The binder covers a helical surface of the Hpt domain-containing protein from Cohaesibacter, along with the largely nonpolar stretch near its C-terminus. All structures and binding changes described here are computed predictions, not experimental observations.

Target: MIEQLRALIKRHCTTLGQELAEIDLSLTRLHCAGDQCQHIAIEAADRAHKVKGSSGTIGFNEISQSAAKLERYLKELGNTAGPITQEQEIRIEALFSDLKDLVEEASPEQSTLYDAQIPAFQNRK

Starting minibinder: MSILELIRERIKKGDADSVVEAFELIKKALADGEDIEELEILLEEEKKNAPNPVQEELVEIFEKMVEEYKEQ

Predicted structure:
């Protein structure tokens, strides 16, 4: 079991860059969206929500909390009429940059589950 | 509340501490001779309802834990 759990943790670290690239694409389209800004903001928030949940489940709490901040702001934009302002773009870029920095430094050993005692059918103290 | 319902709650909560508890509860349920078919149905339901691929893969690890027990 621990080998499979560690493999999952390692795959998560490997795929986080791809997940952020998908968020980045949504954020780029948000800039040019016109009357679709709210819809695209909600789609980007949904992507951030999945990063928050998956990272929290597998013990990457700082990444999870950073994704939650981005998700929350994008949901607020999705509920606000009108095009995105420059101030809003700057705030999105700051929140996304914070998340990106954490993901770039992520390693499997930072997971709270990496060294957890979770062996299938092994004795516990 | 039954041990099977405790397992479901831990999987639904889905934070890292709950994941550790779910492993321990599943091991205990198997050791105590709980209904394996009900546990398998529970795991299949939670896999279908998983909110992201990581949770889905985690439930697959729980399913393999049950399958390994059955092969003993």
């Amino acid at each position: 079991m621990i080998e499979q759990l560690r493999a999952l943790i390692k795959r998560h670290c490997t795929t986080l860059g791809q997940e952020l690239a998908e968020i980045d694409l949504s954020l780029t389209r948000l800039h040019c969206a016109g009357d679709q800004c709210q819809h695209i903001a909600i789609e980007a928030a949904d992507r951030a929500h999945k990063v928050k949940g998956s990272s929290g489940t597998i013990g990457f709490n700082e990444i999870s909390q950073s994704a939650a901040k981005l998700e929350r702001y994008l949901k607020e934009l999705g509920n606000t009429a009108g095009p995105i302002t420059q101030e809003q773009e700057i705030r999105i870029e700051a929140l996304f940059s914070d998340l990106k920095d954490l993901v770039e430094e992520a390693s499997p050993e930072q997971s709270t589950l990496y060294d957890a005692q979770i062996p299938a059918f092994q004795n516990r103290k | 509340m039954s041990i099977l319902e405790l397992i479901r709650e831990r999987i639904k909560k889905g934070d890292a501490d709950s994941v550790v508890e779910a492993f321990e509860l599943i091991k205990k349920a198997l050791a105590d001779g709980e209904d394996i078919e009900e546990l398998e149905i529970l795991l299949e339901e939670e896999k279908k309802n998983a909110p992201n691929p990581v949770q889905e893969e985690l439930v697959e690890i729980f399913e393999k834990m049950v399958e390994e027990y059955k092969e003993q």

On binder helix 4, V54 sits among target L8, H12, S54 and I58, and E57 forms a salt bridge with target R11. Binder G14 and A16 make backbone hydrogen bonds to target T57 and G56, respectively, while helix 2 runs along target L113, I118 and F121. All edits are to the binder.

## Mutant 1

A16S, V54E and E68Y are predicted to impair binding severely. No reliable pose emerges, so contacts cannot be compared. Plausibly, glutamate puts a charge where valine met target L8 and I58, though the edits are not separated.

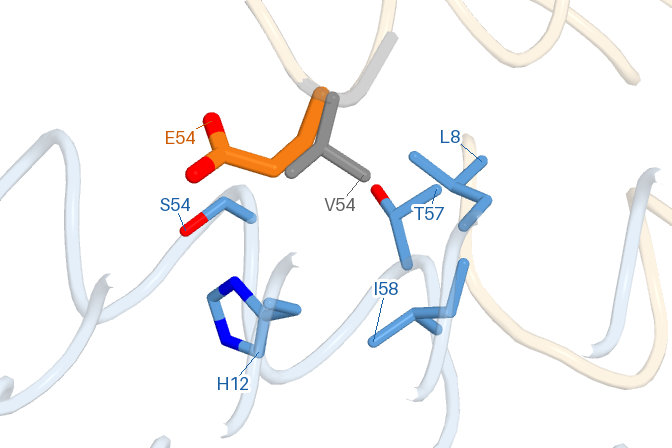
V54E laid onto the earlier pose, old side chain gray and new orange, with target L8, H12, S54 and I58 in blue. In every panel, a dashed line is a polar contact in that particular model; some don't hold up in repeat predictions, and the text doesn't count them.

## Mutant 2

With V20E and E68K, computed binding holds about level. Binder position 20 leaves target I118, position 68 loses only glancing contacts, and binder K27 gains target P119, perhaps in compensation. Neither edit is kept.

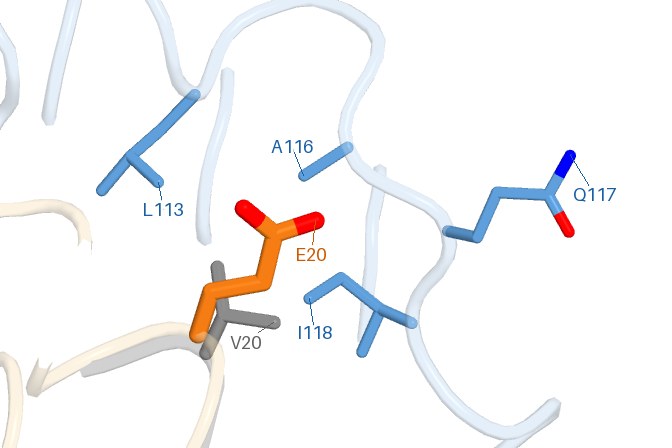
V20E with target L113, A116, Q117 and I118.

## Mutant 3

M65W and E68K leave predicted affinity essentially unchanged. The tryptophan retains target M1 and adds P119 and F121, but binder V20 loses target I118 and K68 finds no lasting partner. Gains and losses may cancel.

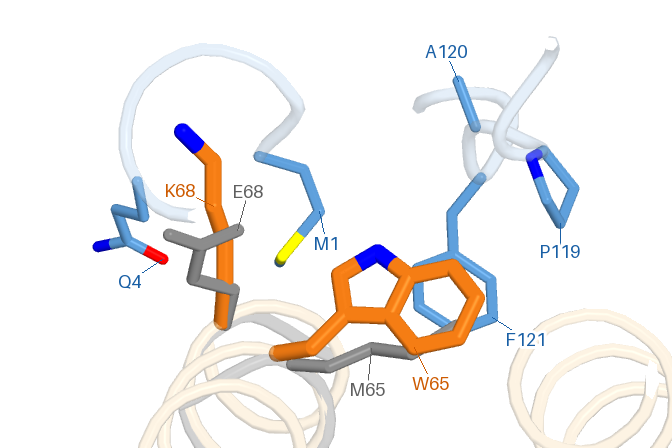
M65W and E68K with target M1, Q4, P119 and F121.

## Mutant 4

D15Q, V54E and E68F make the modelled interaction far weaker, with no dependable pose. Binder D15 and E68 only grazed the target, so suspicion again falls on the charge replacing the well-packed V54.

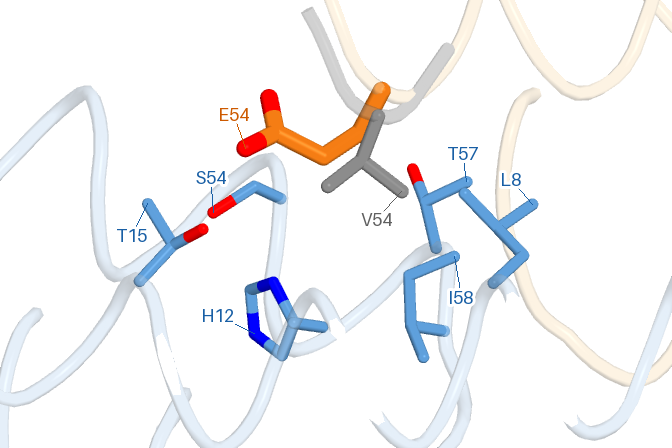
V54E among target L8, H12, S54 and I58.

## Mutant 5

With G14Q and V19Y, predicted affinity decreases sharply. The original residues met target T57 and L113, respectively; their replacements cannot be placed reliably. Added bulk may disturb the fit, but neither edit is isolated. The start remains the best design so far.

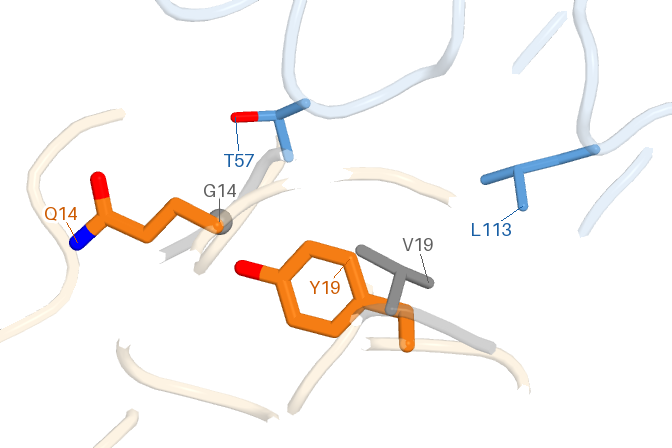
G14Q and V19Y with target T57 and L113.

## Mutant 6

The mutant carrying G14A, Q55L and Y69F outperforms the start in silico and becomes the best design so far. Binder A14 keeps the backbone hydrogen bond to target T57, L55 gives up glutamine's bond to it, and F69 has no lasting contact.

Elsewhere, binder F23 gains target F121 and binder E24 hydrogen-bonds to the backbone of target A120, while binder V19 leaves target L113. The benefit may therefore be indirect, and no single edit can claim it.

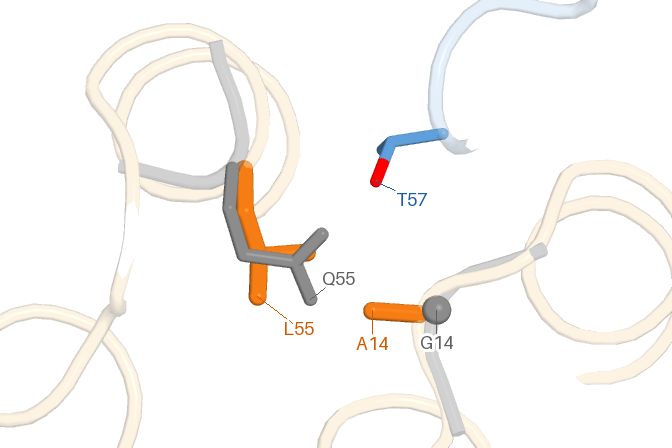
G14A and Q55L with target T57.

## Mutant 7

A16L and E68D send computed binding down steeply. The leucine touches target G59 and L113 but lacks alanine's backbone hydrogen bond to target G56, and D68 loses target M1. A larger side chain at binder position 16 probably holds the two backbones apart.

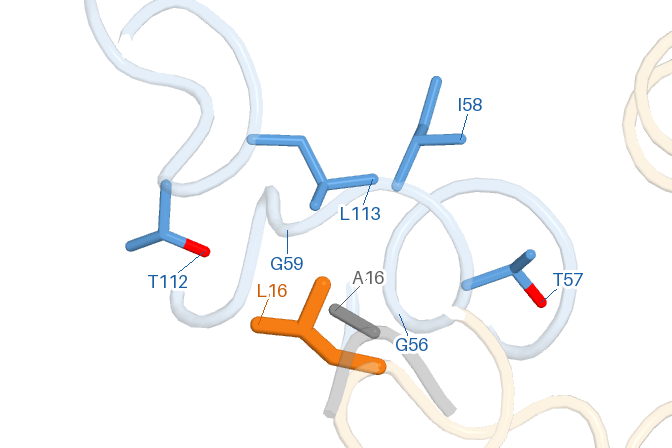
A16L with target G56, G59 and L113.

## Mutant 8

A14Y and E24W make little difference to predicted affinity and are not kept. Binder Y14 loses the hydrogen bond to target T57. W24 trades the bond to target A120's backbone for one to Q117's, and lies against target Q117, I118 and P119, which may offset the losses.

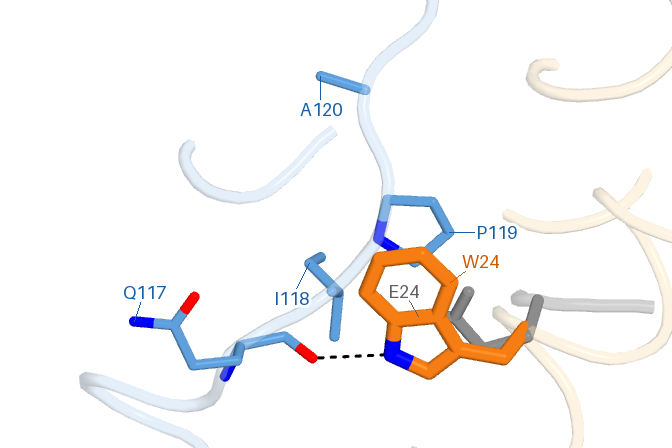
E24W with target Q117, I118, P119 and A120.

## Mutant 9

A16M and I61G are predicted to impair binding greatly, and the pose is uncertain. Methionine may crowd the spot where alanine approached target G56. Glycine removes the side chain that met target Q4 and may also loosen the helix.

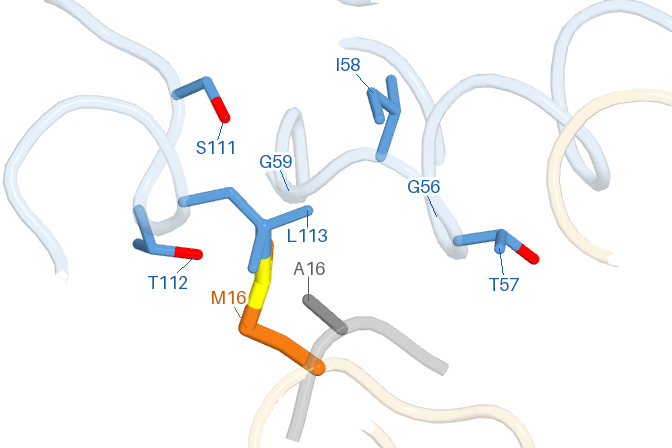
A16M with target G56, T57, G59 and L113.

## Mutant 10

With E24Q and L58A, the modelled interaction gets much weaker. Binder Q24 loses the hydrogen bond to target A120 and only skims I118 and P119. Binder A58 hardly reaches target L8, whereas leucine rested on target L8 and I58. Either loss could matter.

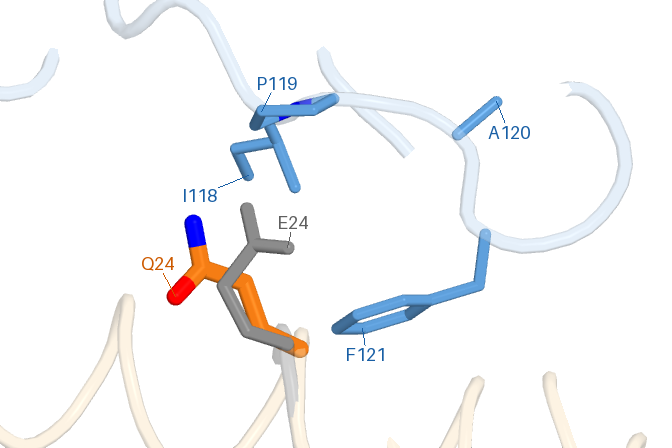
E24Q with target I118, P119, A120 and F121.

## Mutant 11

K27H and F69W are predicted to improve binding, and both enter the best design so far. Binder H27 stays against target A120 but gives up lysine's hydrogen bonds to the target backbone at P119 and Q122. Unlike phenylalanine, W69 reaches target K125, with packing and a backbone hydrogen bond, and binder Q72 also bonds there. This new attachment likely explains the gain, though the edits are not tested apart.

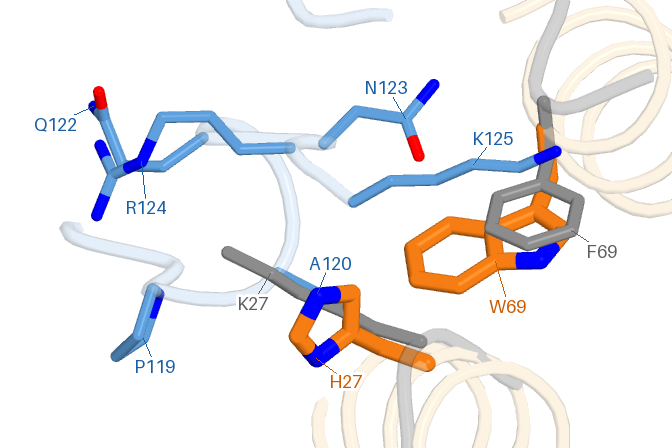
K27H and F69W with target P119, A120, Q122 and K125.

## Mutant 12

Predicted affinity decreases with D15T, I61L and F62V. Binder L61 adds target L5 and F121 to its Q4 contact, while T15 and V62 make little or no contact. However, binder E24 loses target A120 and binder V54 loses target L8, which may outweigh the added packing.

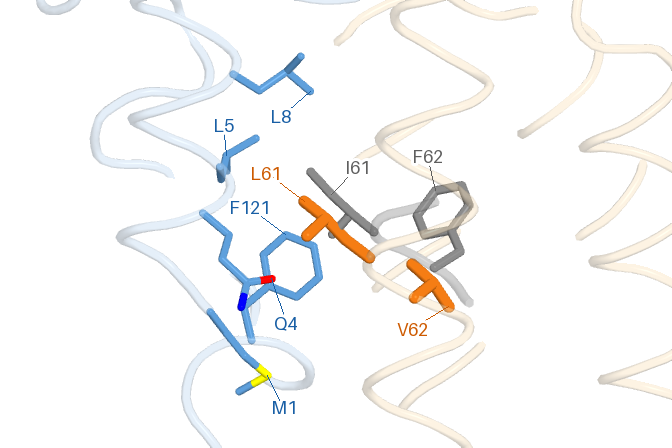
I61L and F62V with target Q4, L5, L8 and F121.

## Mutant 13

The combination of E24L, E68A and Q72T underperforms in silico. Binder L24 lies against target I118 and P119 but cannot make glutamate's hydrogen bond, and A68 has no lasting contact. Binder T72 and W69 both lack the bonds to target K125, suggesting a looser hold on the target's tail.

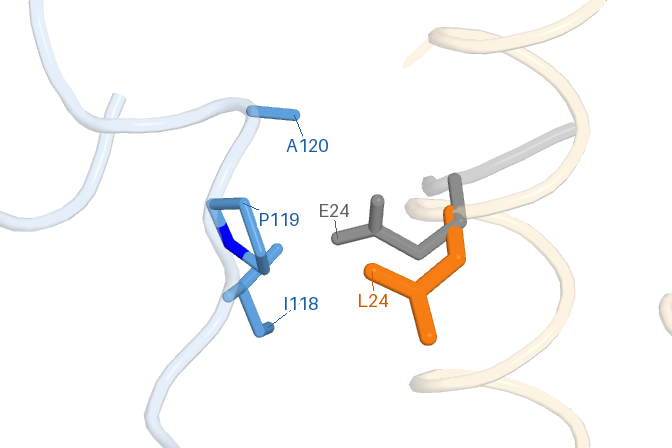
E24L with target I118, P119 and A120.

## Mutant 14

With E24M, H27F and L58A, computed binding goes down sharply. Binder M24 keeps only target P119, F27 moves from target A120 to I118 and F121, and A58 merely brushes target L8. Binder W69 also leaves target K125. The new aromatic contacts apparently cannot cover these losses.

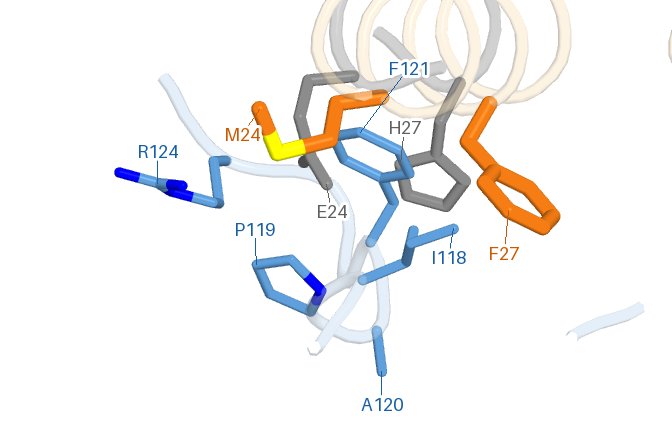
E24M and H27F with target I118, P119, A120 and F121.

## Mutant 15

N52S and V54Y weaken the modelled interaction greatly. Binder S52 loses target S54. The tyrosine keeps valine's partners and adds a hydrogen bond to target T15, yet binder W69 loses its bond to target K125. The large ring may shift how the binder sits.

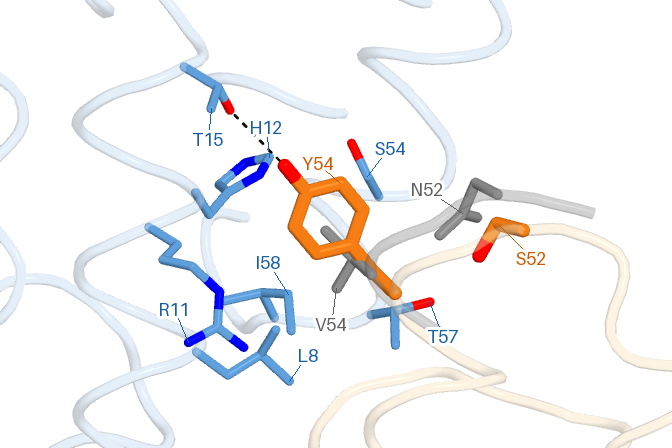
V54Y and N52S with target L8, H12, T15, S54 and I58.

## Mutant 16

A31E, F62V and M65G leave computed binding about where it was and are not kept. These binder positions touch the target lightly or not at all, before and after. Binder H27 takes over from E24 in hydrogen-bonding to target A120's backbone, possibly preserving the balance.

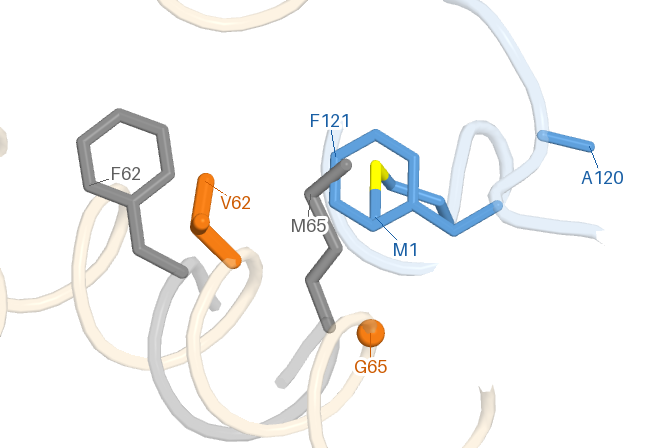
M65G and F62V with target M1, A120 and F121.

## Mutant 17

With V54I and E68L, predicted affinity decreases. Isoleucine keeps valine's partners and adds target T57, while L68 makes no lasting contact. Binder W69 again loses its hydrogen bond to target K125, so even modest extra bulk may alter the fit; the local contacts alone do not explain the decline.

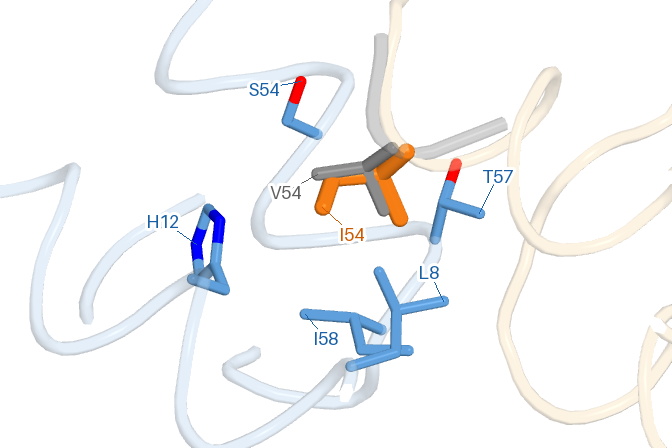
V54I among target L8, H12, S54, T57 and I58.

## What the target wants

The best design overall is mutant 11, which differs from the start by G14A, K27H, Q55L and Y69W. It far outperforms the start in silico, and its interface is predicted with confidence.

Final design: MSILELIRERIKKADADSVVEAFELIHKALADGEDIEELEILLEEEKKNAPNPVLEELVEIFEKMVEEWKEQ

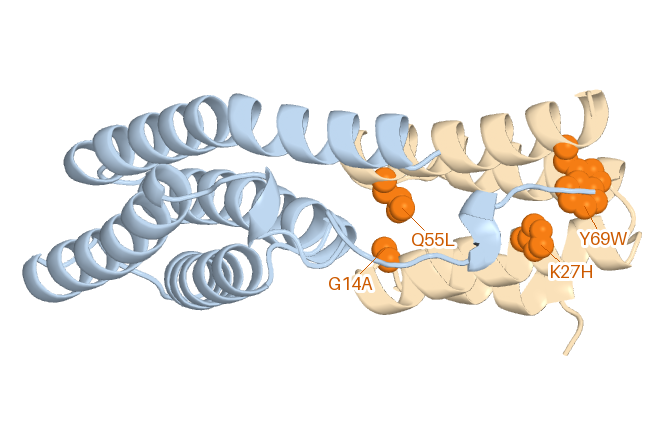
The final complex, with the target pale blue, the binder pale orange and the side chains that differ from the start as orange spheres.

On the target's helices, the predictions favor a compact nonpolar valine at binder position 54, against target L8, H12, S54 and I58. Binder L58 and I61 extend the packing, N52 meets target S54, and E57, never edited, pairs with target R11. A small alanine at binder position 16 appears to let the backbone reach target G56.

Along the target's tail, they favor nonpolar binder V20 and F23 over target I118, a hydrogen bond from binder position 24 or nearby to the target backbone, and binder W69 and Q72 against target K125.

The changes to avoid, inferred from mutants that each carry several edits, are charge or extra bulk at binder position 54, anything larger than alanine at 16, shortening L58, and giving up the hydrogen bond at 24 without a replacement.